# Mutations in a minibinder against a DNA-deoxyinosine glycosylase

The site on this DNA-deoxyinosine glycosylase from Pseudomonadota posed a mixed chemical problem. Small nonpolar side chains on a helix lay beside loops containing proline, polar groups and exposed backbone, so a binder had to cover hydrophobic surface while accommodating groups that normally hydrogen-bond with water.

Target sequence: MRTRAPTSLLQGLTPIANPDAKVLILGSMPGAASLVAGQYYAHPQNRFWPFMGELVGALPSLTYPERVARLAGAGIAVWDVIGRCRREGSLDSAIRDVEVNDFTGFLTTHMSVRTLLFNGIKAEATFARLVMPTLHEHGLAGRLRYRRLPSTSPANASQPATMKLAAWREALAEARVVPAHP

Starting 65-residue minibinder: PRSERERFLASLNPQERRRAEILKRVFREDPESSGLSPEELEELVELQRANPELAARLVRFFLNE

Folding the sequences together gives this model.
Amino acid sequence: MRTRAPTSLLQGLTPIANPDAKVLILGSMPGAASLVAGQYYAHPQNRFWPFMGELVGALPSLTYPERVARLAGAGIAVWDVIGRCRREGSLDSAIRDVEVNDFTGFLTTHMSVRTLLFNGIKAEATFARLVMPTLHEHGLAGRLRYRRLPSTSPANASQPATMKLAAWREALAEARVVPAHP
Amino acid sequence: PRSERERFLASLNPQERRRAEILKRVFREDPESSGLSPEELEELVELQRANPELAARLVRFFLNE
């Protein structure tokens, strides 16, 4: 009898976007709850949907399709940096074969996107390392403004939720998808 | 007779029950500090790929707890 060595082929989610999206929010890769649910930010302790409820009316009490419609209708797109990867062995350091999403394709089909907002440091660092060179090669990097936001993950509990929400509101207001004042 | 909740759990075969237990841990613990092994993550990925309707039911089941 033979067992396969443990490997995980992880595939991210398709983006939330209308063609007229103005801002793209990026995580690094969906967490386990989101992968199983097939839904962005599905872990019940993640603050993303409470924040989007406050900011654009995508209330956590709505169904996921309704939340997606409110988010996309506000001009907000959502994706992740990593589209596929393979995890080998029992350690996270064994993540291999990282394949980033096709940002060149996305940006050419979503011409109104001018702002990328990174949900946390990992998303920003991965994008800078693996995506920015391709965007420079295709002349797309200069079109965009980039900003890192405090992570909505519950593991990042060092800031009060109200301070995180204020940062998210400020960034979305600068991208002109929400009002500047609450 | 059992509650609808108990009947749903009883309907799961052993593999499905194992995957449900892993998923319960995901929804109860901090995702970034989760102790999921690669084998446990594979079970969840395969659940979503092979039976997305069951995955959706299990997600709703644990969100309502």
């Amino acid at each position: 009898m033979r067992t396969r060595a443990p490997t995980s082929l992880l595939q991210g989610l398709t983006p939330i976007a209308n063609p007229d999206a103005k801002v793209l929010i990026l995580g690094s890769m969906p967490g386990a709850a989101s992968l199983v649910a097939g839904q962005y930010y599905a872990h019940p302790q993640n603050r993303f949907w409470p924040f989007m409820g406050e900011l654009v009316g995508a209330l956590p009490s709505l169904t996921y399709p309704e939340r997606v419609a409110r988010l996309a209708g506000a001009g907000i797109a959502v994706w992740d940096v990593i589209g596929r990867c393979r995890r080998e062995g029992s350690l996270d350091s064994a993540i291999r074969d990282v394949e980033v999403n096709d940002f060149t394709g996305f940006l050419t089909t979503h011409m109104s996107v001018r702002t990328l907002l990174f949900n946390g440091i990992k998303a920003e660092a991965t994008f800078a390392r693996l995506v920015m060179p391709t965007l420079h090669e295709h002349g797309l990097a200069g079109r965009l403004r980039y900003r890192r936001l405090p992570s909505t993950s519950p593991a990042n509990a060092s800031q009060p939720a109200t301070m995180k929400l204020a940062a998210w509101r400020e960034a979305l207001a600068e991208a002109r998808v929400v009002p500047a004042h609450p | 007779p059992r509650s609808e909740r108990e009947r749903f759990l009883a309907s799961l075969n052993p593999q499905e029950r194992r995957r449900a237990e892993i998923l319960k841990r995901v929804f109860r613990e901090d995702p970034e500090s989760s102790g999921l092994s690669p084998e446990e993550l594979e079970e969840l990925v395969e659940l979503q790929r092979a039976n997305p309707e069951l995955a959706a039911r299990l997600v709703r089941f644990f969100l309502n707890e």

All structures, and every gain, loss or lack of change, were computed rather than measured. Each variant was made from and compared with the running best, initially the starting design.

Variant 1. F27M/L36P was predicted to diminish binding. Binder Phe27, in helix 2, had rested against target Ala33 and Pro44, while binder loop residue Leu36 had grazed target Ala32 and Arg87. The variant could not be placed reliably on the target, and the effects of removing the ring and stiffening the loop could not be separated.

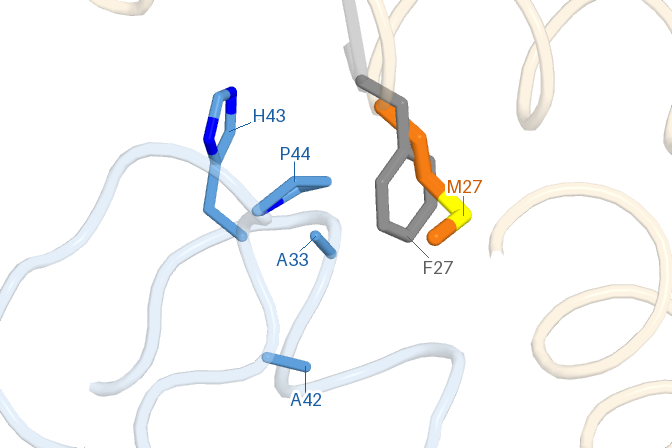
F27M is shown near target Ala33, His43 and Pro44, with the old side chain gray, the new one orange and target residues blue. Each close-up shows one of several predicted models, with close polar atoms joined by dashes; the description keeps to bonds found in a majority of the models.

Variant 2. K24R/L41M/Q48R left predicted binding about the same and was not kept. In binder helix 3, Met41 retained leucine's contact with target Leu10 and also reached target Ala32, while Arg48 lay against target Val36 as glutamine had. Binder position 24 made no consistent contact with either side chain.

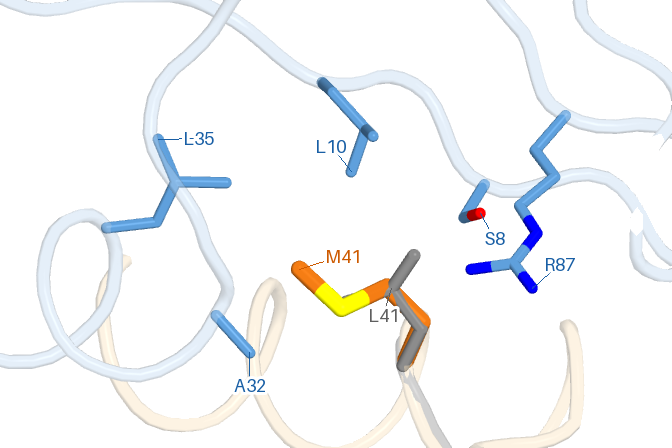
L41M is shown with target Ser8, Leu10 and Ala32.

Variant 3. L23S/P38E was expected to hurt. Binder Leu23, in helix 2, had covered target Val36, and binder Pro38, in helix 3, had met target Gly89. No dependable complex emerged. A small polar serine would probably shield valine poorly, but the new charge at binder position 38 could also have contributed.

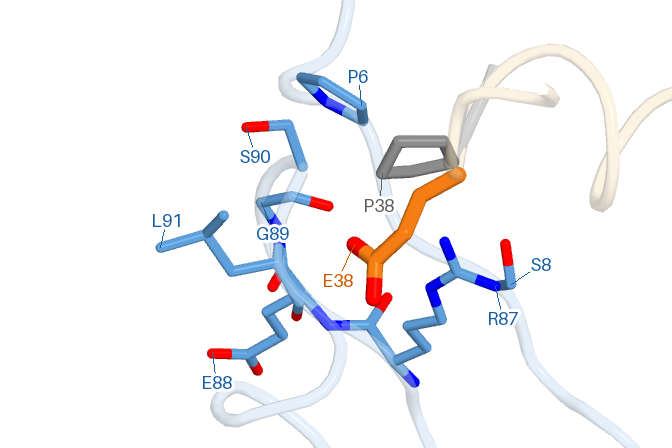
P38E is shown near target Pro6, Glu88 and Gly89, with the variant laid onto the earlier design's pose.

Variant 4. L41M/A56L was predicted to boost binding and became the running best. Binder Met41 again added target Ala32 to its contact with target Leu10. In binder helix 4, Leu56 brushed target Ala37 and Gln39, where alanine had made no steady contact. The longer side chains may have extended the nonpolar interface. Met41 had also appeared in neutral variant 2, which hinted at a role for Leu56, but neither was tested alone.

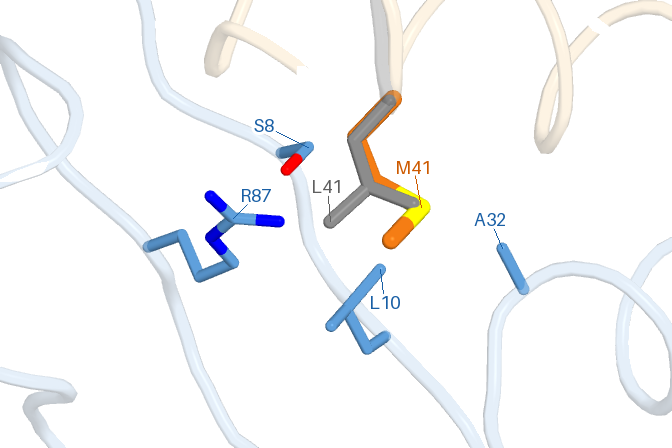
L41M is shown among target Ser8, Leu10, Ala32 and Arg87.

Variant 5. L63A was expected to help greatly and was carried forward. This residue in binder helix 4 contacted target Pro44 both as leucine and as alanine. Elsewhere, binder Leu56 settled against target Ala37 and binder Pro38 reached target Glu88, while binder Val26 lost target Ala33. A methyl group apparently sufficed beside the rigid proline ring, and removing bulk may have let the helices seat better.

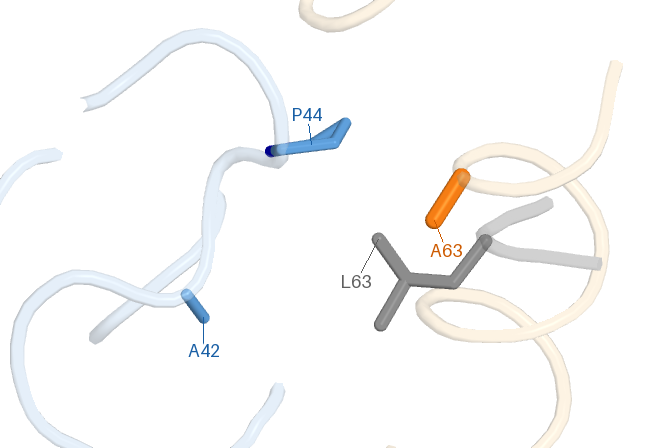
L63A is shown beside target Ala42 and Pro44.

Variant 6. S34D/P38T/V59F made the design much less likely to bind, by the model. Binder Ser34, in the loop, had skimmed target Ser90, Leu91 and Asp92. Binder Pro38 had touched target Thr7, Glu88 and Gly89, and binder Val59, in helix 4, had covered target Val36 and Ala37. With no reliable new structure, repulsion between aspartates and crowding by phenylalanine remained only possibilities.

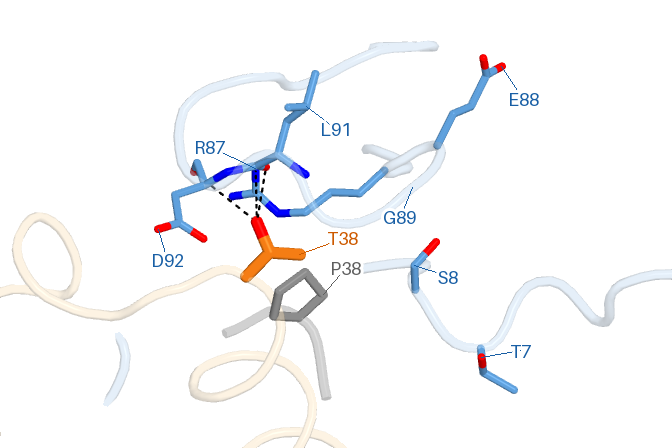
P38T is shown with target Thr7, Glu88 and Gly89.

Variant 7. F27L/L36V/P38K diminished predicted binding. Binder Leu27 kept target Pro44 but exchanged target Ala33 for packing and a backbone hydrogen bond with target His43. Binder Val36 lost leucine's light contacts, and binder Lys38 met target Arg87 in place of proline's partners. The binder shifted, and its Val26 lost a backbone hydrogen bond to target His43. The new contacts seemingly did not compensate for this rearrangement.

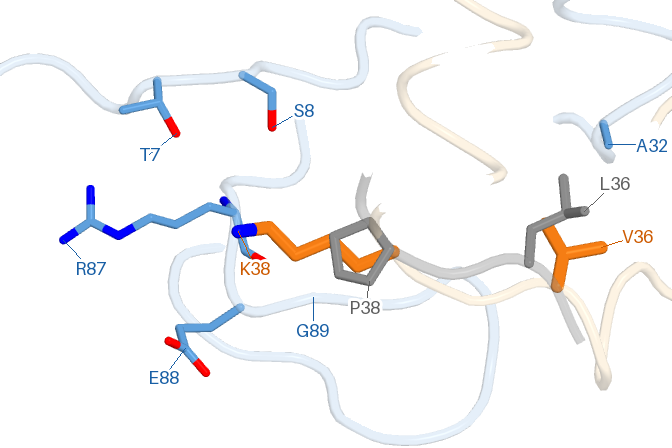
P38K and L36V are shown near target Thr7, Ala32, Arg87 and Gly89.

Variant 8. L36P was expected to hurt severely. Binder Pro36 sat against target Ala32, which leucine had only grazed, and binder Pro38 gained target Arg87. However, three residues in the binder loop lost interactions: Pro31 its contact with target His43, Glu32 its hydrogen bond to target Ser153, and Ser33 its hydrogen bond to the backbone of target Ala32. Proline restricts backbone geometry and lacks an amide hydrogen, so it probably distorted the loop despite its closer local contact.

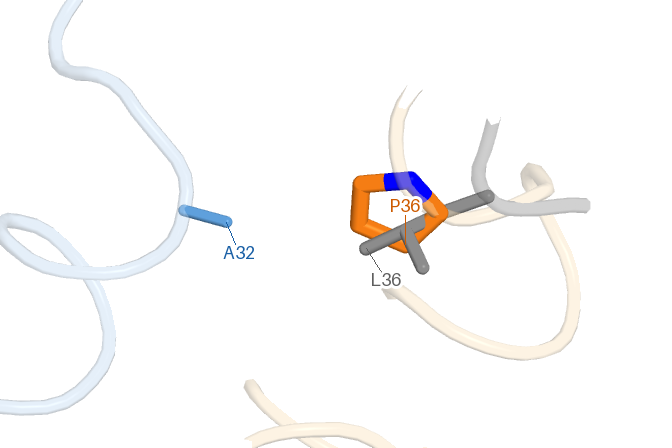
L36P is shown beside target Ala32.

Variant 9. P31K/S34Q/A63I was predicted to diminish binding sharply. Binder Pro31 had lain against target His43 and Pro154, binder Ser34 near target Ser90 to Asp92, and binder Ala63 against target Pro44. The variant's placement was uncertain. A penalty for restoring bulk at position 63 would agree with variant 5, although either loop mutation might also have mattered.

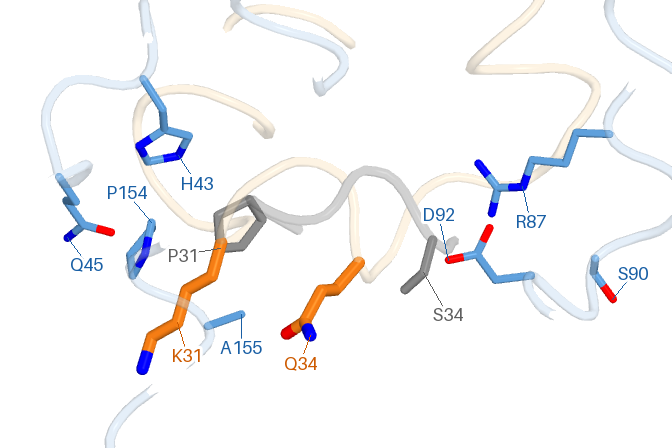
P31K and S34Q are shown with target His43, Ser90, Asp92 and Pro154.

Variant 10. S3A/E42N/Q48R made the design more likely to bind, by the model, and all three mutations were retained. In binder helix 3, Asn42 kept glutamate's contact with target Ser8 and added a hydrogen bond to the backbone of target Thr7. Binder Arg48 stayed on target Val36 and bonded to the backbone of target Ala37. Binder Ser34 gained a backbone hydrogen bond to target Arg87, binder Pro38 lost target Glu88, and binder position 3 remained outside the interface. Hydrogen-bond donors plausibly suited the exposed target backbone, though Q48R had also been part of neutral variant 2.

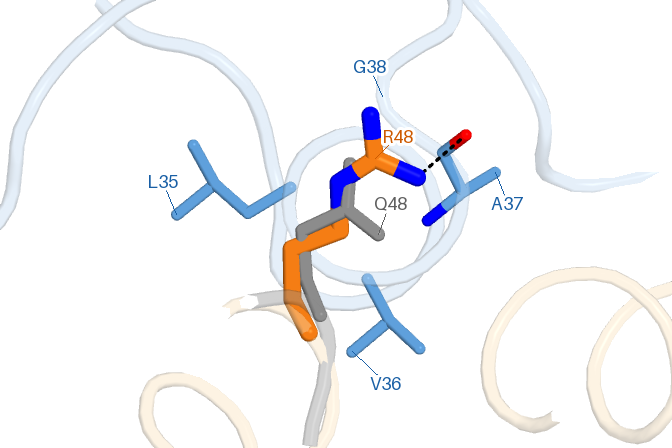
Q48R is shown alongside target Val36, Ala37 and Gly38.

Variant 11. G35T/M41N/R48T was expected to hurt badly. Binder Gly35, in the loop, had lightly touched target Arg87 and Ser90. Binder Met41 had spanned target Ser8, Leu10 and Ala32, and binder Arg48 had engaged target Val36 and Ala37. No trustworthy complex was obtained. The shorter polar replacements at 41 and 48 may have lacked reach, and losing glycine may have strained the loop.

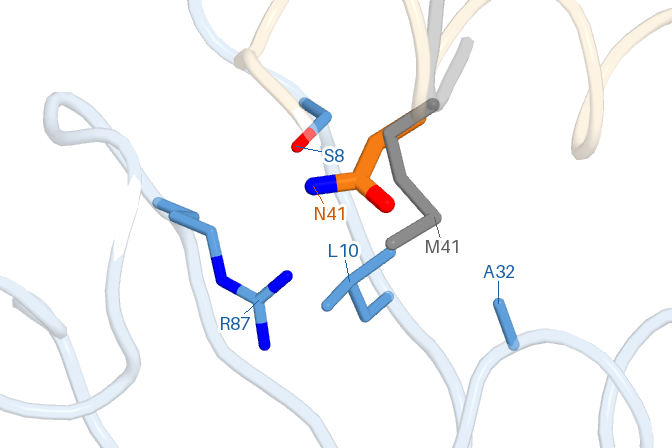
M41N is shown with target Ser8, Leu10 and Ala32.

Variant 12. With E32H/E39I/N42L, the model found binding far less likely. Binder His32 remained on target Ala155 but lacked glutamate's hydrogen bond to target Ser153. In binder helix 3, Ile39 lost target Pro6, and Leu42 only skimmed target Thr7 and Ser8, without asparagine's hydrogen bond. Binder Ser33 and Ser34 also lost hydrogen bonds to the target. Nonpolar side chains appeared poorly matched to this polar edge, though no mutation was isolated.

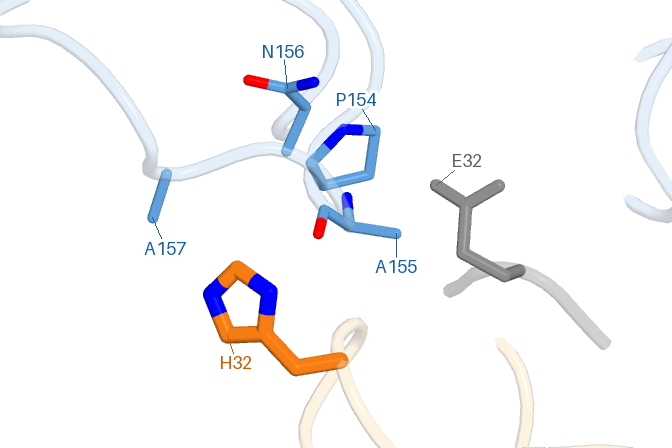
E32H is shown near target Pro154, Ala155 and Asn156, with the old binder laid onto the new pose.

Variant 13. S34G/V45L/V59L was predicted to diminish binding. Binder Leu59 added target Ala33 to valine's contacts, and binder Leu45, in helix 3, brushed target Leu35 as well as Leu9 and Leu10. Binder Val26 and Arg48 also gained packing. Conversely, binder Gly34 lacked serine's backbone hydrogen bond to target Arg87, binder Ser33 lost its hydrogen bonds, and binder Ala55 left target Val36. A looser loop or altered helix seating may have outweighed the added nonpolar contact.

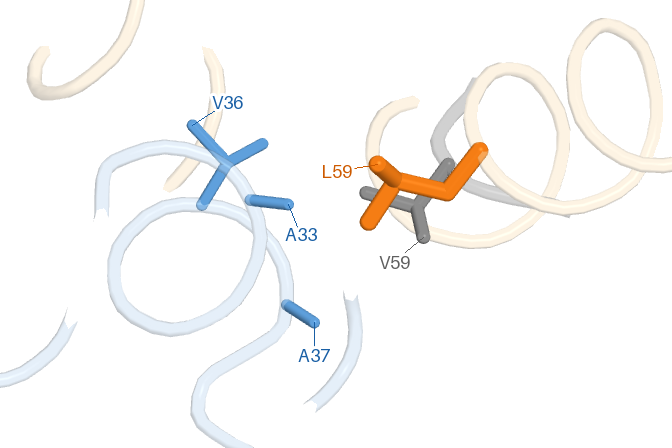
V59L is shown with target Ala33, Val36 and Ala37.

Variant 14. L36V/S37Q/V59D greatly diminished predicted binding. In the binder loop, Leu36 had made a backbone hydrogen bond to target Arg87, and Ser37 had grazed target Ser90. The model gave no reliable arrangement for the variant. Burying aspartate where binder Val59 had covered target Val36 and Ala37 would probably be costly, although the loop mutations could have shared responsibility.

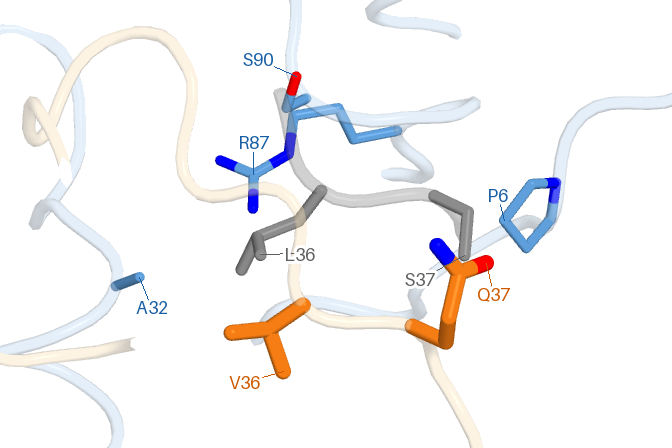
L36V and S37Q are shown near target Ala32, Arg87 and Ser90.

Variant 15. E29N was expected to make little difference and was not adopted. Neither side chain at this binder loop position contacted the target consistently. Binder Val26 regained target Ala33, while binder Ser33 lost its hydrogen bonds to target Ala32 and Arg87. Those bonds therefore seemed dispensable, and their loss alone was unlikely to explain variants 12 and 13.

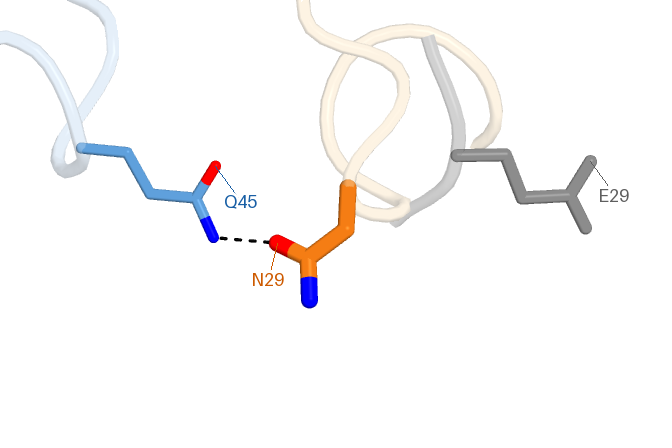
E29N is shown with target Gln45.

Variant 16. F27V/D30P/P38A was predicted to boost binding and became the running best. Binder Val27 kept target Pro44 but released target Ala33, which binder Val26 picked up. Binder Pro30 brushed target His43 and Gln45, where aspartate had lacked steady contact, and binder Glu29 gained a backbone hydrogen bond to that histidine. Binder Ala38 kept target Pro6 and Thr7, left target Gly89 and formed a backbone hydrogen bond to target Ser8, to which binder Asn42 now also bonded. Binder Ser33 and Ser34 lost their hydrogen bonds to the target. Replacing proline freed a backbone amide at position 38, while introducing it at 30 may have steadied the loop, but their contributions were not separated.

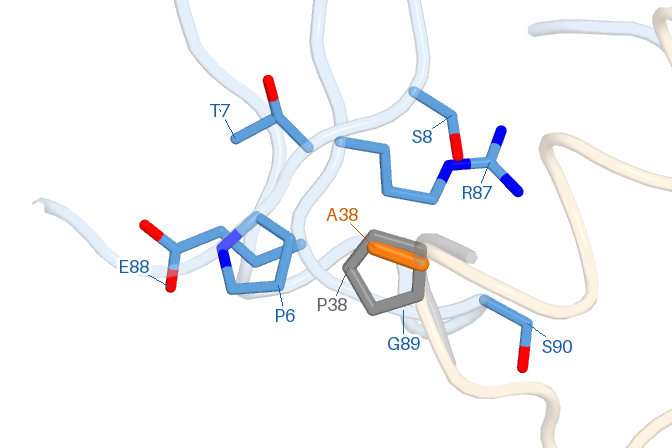
P38A is shown among target Pro6, Thr7, Ser8 and Gly89.

Variant 16 was the best design overall, carrying S3A/F27V/D30P/P38A/L41M/E42N/Q48R/A56L/L63A. Its interface was modelled with confidence, and it was predicted to be far more likely to bind than the starting design.

Final sequence: PRAERERFLASLNPQERRRAEILKRVVREPPESSGLSAEEMNELVELRRANPELALRLVRFFANE

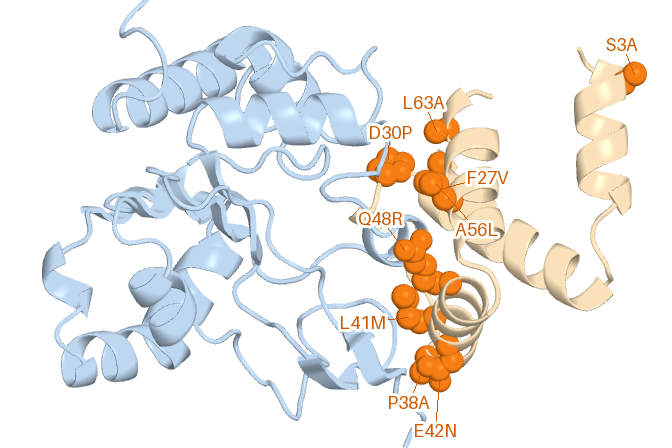
The final complex is shown with the target pale blue, the binder pale orange and side chains that differ from the start as orange spheres.

The predictions favored a nonpolar cover for target Ala32, Ala33, Val36 and Ala37, supplied by binder Leu23, Val26, Leu44, Ala55, Leu56 and Val59, with flexible Met41 extending to target Leu10. Beside target Pro44 they favored compact binder side chains, most clearly Ala63, with Val27 supported only in combination. At the polar margins they favored hydrogen bonding: binder Asn42 and the Ala38 backbone toward target Thr7 and Ser8, binder Arg48 toward the backbone of target Val36 and Ala37, and the backbone of binder Val26 and Glu29 toward target His43. Binder Pro31 and Glu32 covered target Pro154 and Ala155. The clearest binder choices to avoid, by the model, were proline at 36 and leucine at 63. Combined mutations argued more tentatively against larger or charged residues at 59, short polar residues at 23, 41 and 48, and nonpolar residues at 39 and 42.